Shaping a minibinder against a Chlorella trafficking protein

The surface covered by this binder was a stretch of loop and the helix ends on either side of it, near the C-terminus of trafficking protein particle complex subunit 2-like protein from the Chlorella clade. Every structure and binding outcome described here came from computation, and none from experiment.

Target sequence: MIVAAAVIAPNNSPLYLSTFGGEDDSARLSTLVHCSLDVVEEKVAAGLRGTAPGDGPDAYLGLLSAEDELKVFGFVTNTRVKLVAVVDDPVVKDDEMRAIFRRMHAAFVDAVSNPFYQQGAPLVSPRFDASIRTIATSLGAS

Starting binder sequence: GPLDGLSKEELLAVMWARFEAAKAEFLENYKKTKDPKKKKELMRSFYKFGDSLYDEYKAELRKRN

The binder had 65 residues and two helices, so residues numbered above 100 always belong to the target and the others to the binder. Each variant was compared with the parent sequence, meaning the best design up to that point. The starting design could not be placed reliably on the target.

The M15L/P36K mutant was predicted to bind far more avidly than the starting design. A defined complex appeared, with L15 in helix 1 resting against the target's F116, while K36 in helix 2 made no lasting contact. Leucine is less flexible than methionine and may have given the ring a firmer seat, although the swaps were not tested apart. This variant became the parent sequence.

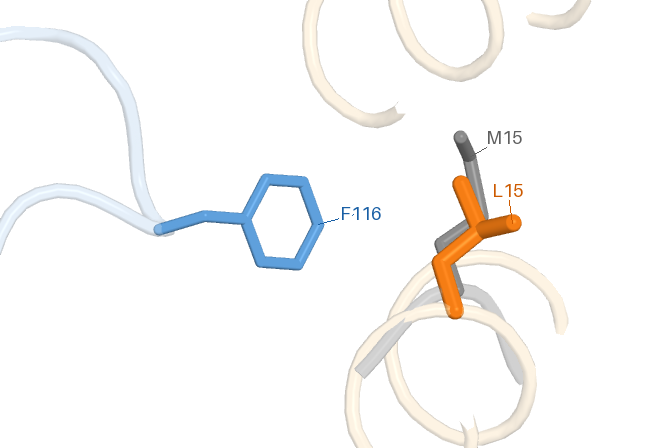
M15L beside target F116, with the old side chain gray, the new one orange and target residues blue. Throughout, dashed lines are the polar contacts of just the one model drawn; the text goes by what most predictions agree on, which may be fewer bonds.

L15M/D51V was flagged for a large predicted loss of affinity. D51 in helix 2 had hydrogen-bonded to S125 and lain against R127, and now the binder had no dependable placement. Valine cannot form that bond, but undoing the leucine could also have been responsible.

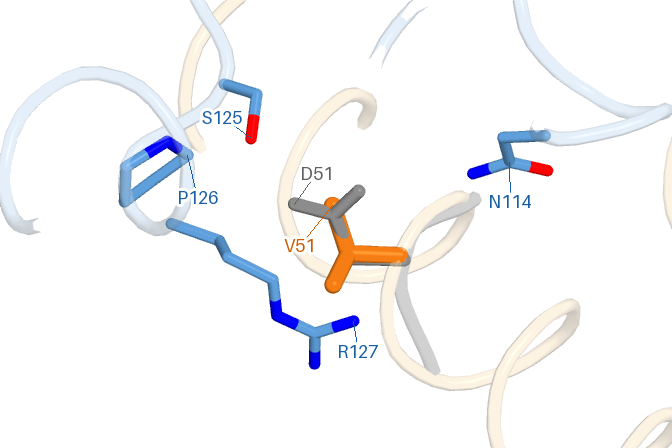
D51V, overlaid on the earlier design's pose, with target N114, S125, P126 and R127.

For modelled binding, K48Y was strongly detrimental. K48 in helix 2 had leaned on P126, and with tyrosine the complex became uncertain. Aromatic rings often sit well against proline, so the contacts offered no clear explanation.

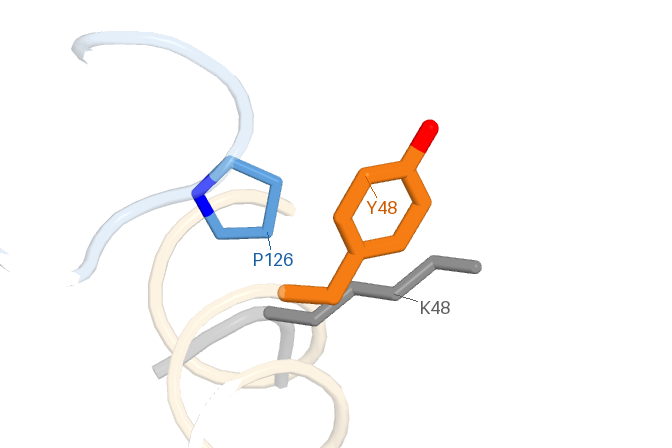
K48Y near target P126.

For F19W/L53F, predicted binding was much lower. F19 in helix 1 and L53 in helix 2 had both touched F116, and no reliable arrangement survived their enlargement. Crowding around the ring was plausible, from either swap or both.

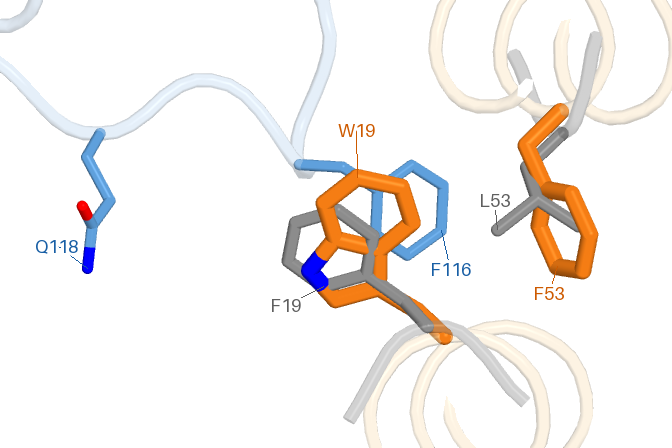
F19W and L53F with target F116 and Q118.

The D51S/D55G mutant was expected to bind far less avidly than the parent sequence. It removed the carboxylate at S125 and the salt bridge from D55 to R127, and the binder no longer settled in place. The positive arginine probably missed its acidic neighbors, and glycine may also have loosened helix 2.

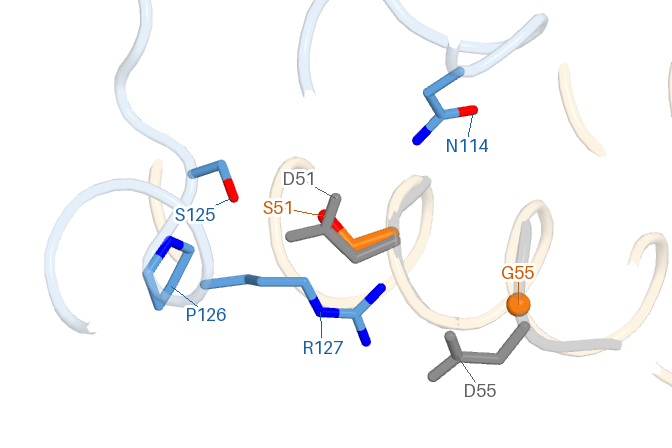
D51S and D55G, overlaid on the earlier design's pose, with target N114, S125, P126 and R127.

R44H/D51S drew a flag for a steep drop in predicted affinity. R44 in helix 2 had rested on P126, and again no trustworthy complex formed. Serine can hydrogen-bond but is shorter than aspartate and uncharged. Its recurrence cast suspicion on position 51 without clearing the histidine.

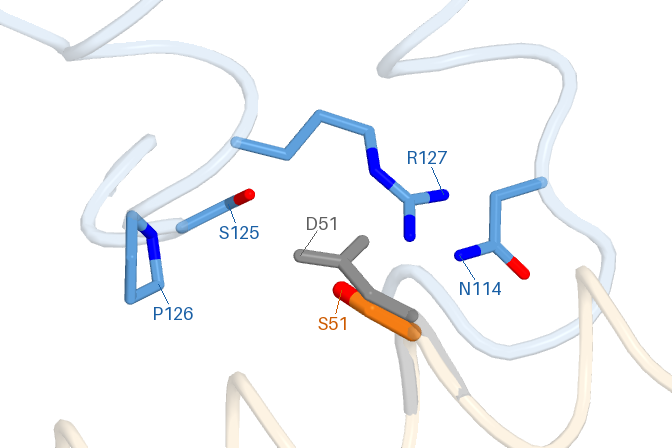
D51S, overlaid on the earlier design's pose, with target N114, S125, P126 and R127.

For predicted binding, F19N was roughly neutral. The smaller, polar asparagine still touched F116, suggesting that this position did not need an aromatic ring. The parent sequence kept F19.

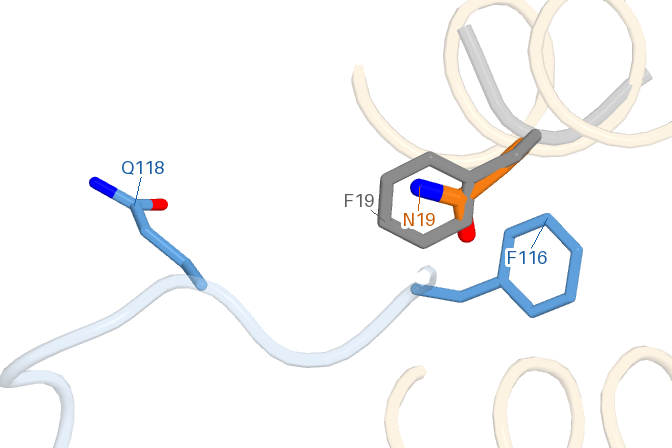
F19N with target F116 and Q118.

For Y47L/L53F, computed binding was far lower. Y47 in helix 2 had hydrogen-bonded to the backbone of P122 and covered V124 and S125, whereas the variant could not be positioned with confidence. Leucine lacks both the hydroxyl and the reach of tyrosine, but L53F beside F116 was an equally possible cause.

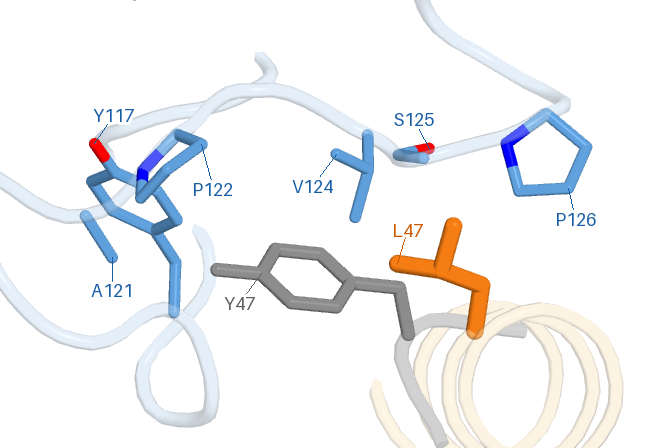
Y47L, overlaid on the earlier design's pose, with target Y117, A121, P122, V124, S125 and P126.

The W16M/K48E mutant was predicted to bind more avidly than the parent sequence. M16 in helix 1 kept the tryptophan's contact with F116, while E48 only grazed P126. A flexible methionine may have fitted the ring more easily, or glutamate may have suited the positive charge near R127. The contacts did not decide between these readings, and both swaps entered the parent sequence.

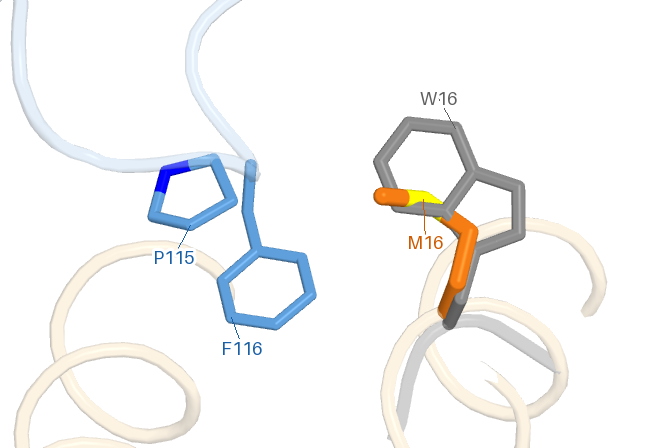
W16M with target P115 and F116.

The flag on L15I/K58E was a large predicted loss of affinity. L15 had met F116, and K58 in helix 2 had sat close to the like-charged R127. Reversing that charge looked helpful on paper, yet the variant had no convincing placement. Isoleucine, which branches right next to the backbone, may have fitted poorly.

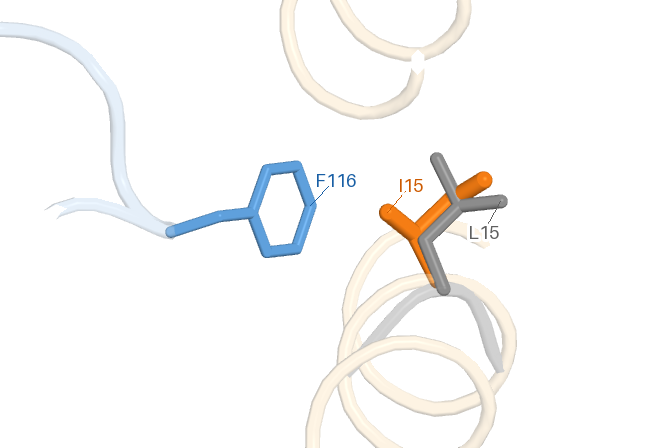
L15I, overlaid on the earlier design's pose, with target F116.

For modelled binding, L15V was detrimental. Valine still reached F116, but L12 lost that ring, K23 lost its hydrogen bond to Q118, and M43 left V124. New contacts, from Y47 to P126, Y54 to F116 and D51 to the R127 backbone, did not compensate. This lone swap suggested that leucine's length and shape helped seat helix 1.

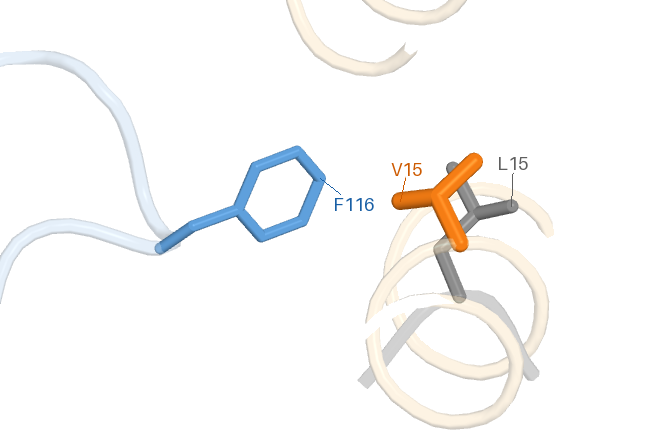
L15V beside target F116.

For F19R/E48Y, predicted binding was lower. R19 stayed against F116 and added a hydrogen bond to its backbone, and Y48 lay against P126. Elsewhere Y57 reached F116, and D51 traded its hydrogen bond with N114 for one with the R127 backbone. These contacts did not explain the decline, though tyrosine at 48 had also fared badly alone.

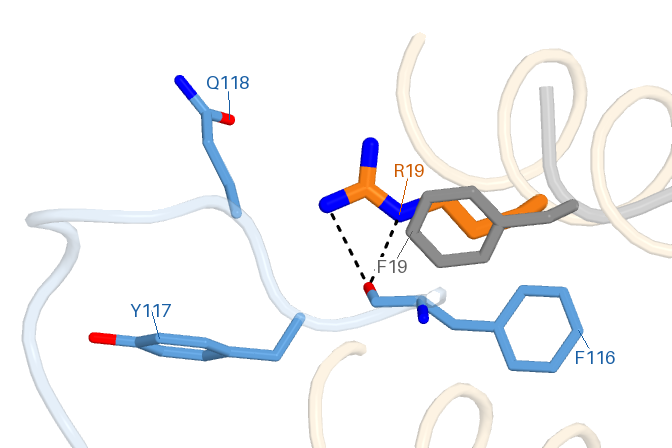
F19R with target F116, Y117 and Q118.

The D51K mutant was expected to bind much less avidly than the parent sequence. Aspartate had hydrogen-bonded to N114 and S125 while touching R127, and with lysine the complex lost definition. This isolated position 51, where a long, positive side chain probably both broke those bonds and repelled the arginine.

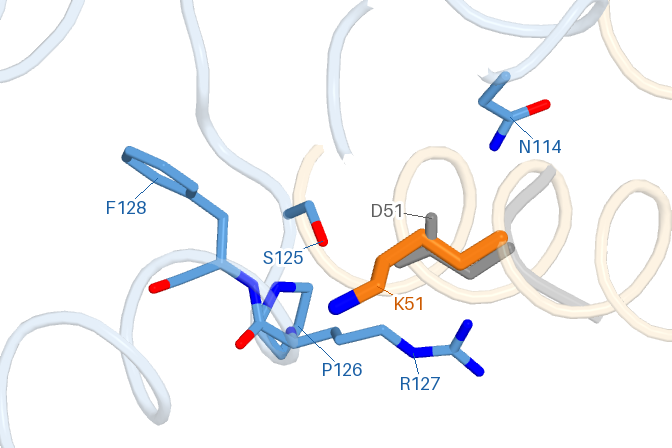
D51K, overlaid on the earlier design's pose, with target N114, S125, P126, R127 and F128.

L53F/Y54V was flagged for a severe loss of computed affinity. Y54 in helix 2 had spread across S113, N114 and P115, and the variant found no secure position. Valine could hardly cover that area. However, every variant carrying L53F had fared this badly, always with a second swap, so the blame remained unassigned.

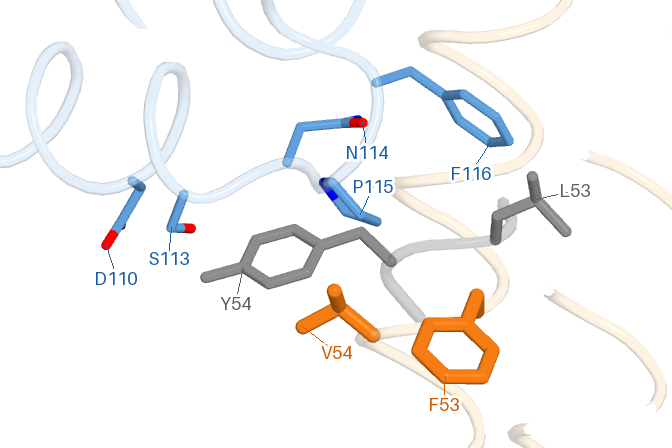
Y54V and L53F with target D110, S113, N114, P115 and F116.

For predicted binding, E48K/D51E was detrimental. K48 only brushed P126, as the glutamate had. E51 kept the S125 hydrogen bond and the R127 contact, and bonded to the R127 backbone in place of N114. Keeping the negative charge apparently preserved the complex, while the extra length or the restored lysine may have been the cost.

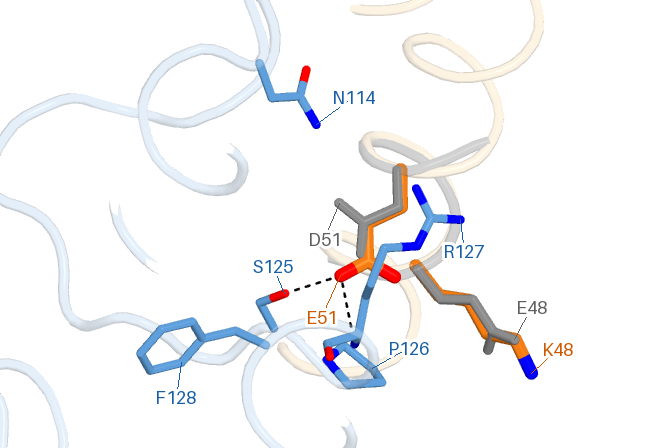
D51E and E48K with target N114, S125, P126, R127 and F128.

For G50Q, predicted binding was much higher. Glycine in helix 2 had offered only a backbone hydrogen bond to N114. Glutamine kept it, lay against F116 and hydrogen-bonded to that residue's backbone. Y54 gained a hydrogen bond to D110, Y47 shifted from S125 to P126, D51 exchanged N114 for the R127 backbone, and K23 released Q118. The new side chain probably filled a vacant space with both nonpolar and polar contact, and may have steadied the helix. The swap was carried forward.

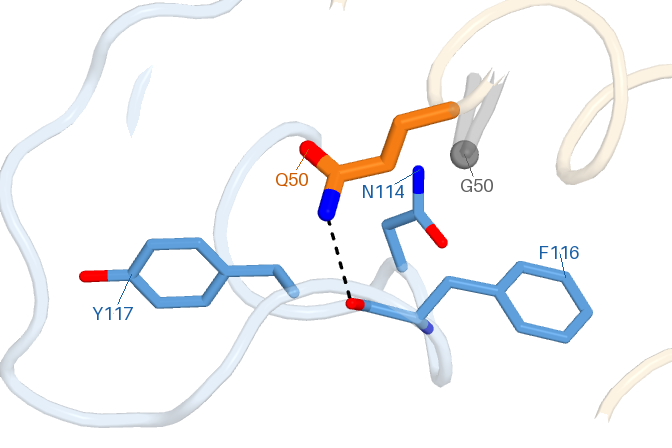
G50Q with target N114, F116 and Y117.

The best design overall was therefore M15L/W16M/P36K/K48E/G50Q, which had a confidently modelled interface and was predicted to bind far better than the start.

Final binder sequence: GPLDGLSKEELLAVLMARFEAAKAEFLENYKKTKDKKKKKELMRSFYEFQDSLYDEYKAELRKRN

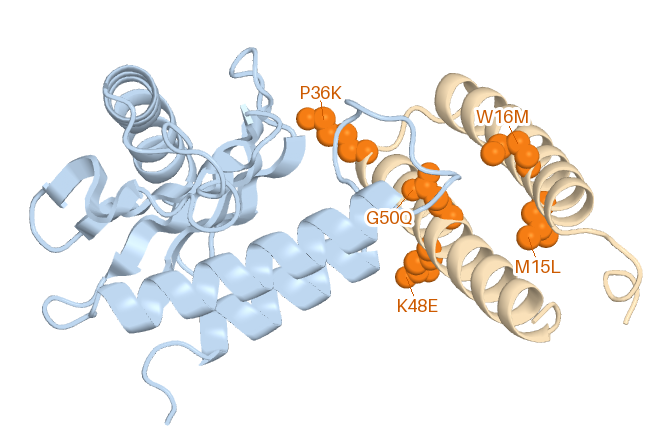
The final complex, with the target pale blue, the binder pale orange and side chains that differ from the start as orange spheres.

Taken together, the predictions favored enclosing the target's F116 with binder residues L12, L15, M16, F19, Q50 and L53. Leucine was the preferred side chain at 15, and glutamine at 50 could meet both the ring and its backbone, whereas 19 tolerated asparagine. Around S125 and R127 they favored acidic side chains, above all aspartate at 51, with D55 supplying a salt bridge. Tyrosines at 47, 54 and 57 covered V124, P126 and the S113 to P115 stretch, and R44 and E48 lay against P126, although most of these positions were never changed alone.

The predictions argued most directly against lysine at 51, valine at 15 and tyrosine at 48. On the weaker evidence of paired swaps, they also discouraged uncharged residues at 51 and 55, isoleucine at 15, phenylalanine at 53, and smaller replacements for Y47 and Y54.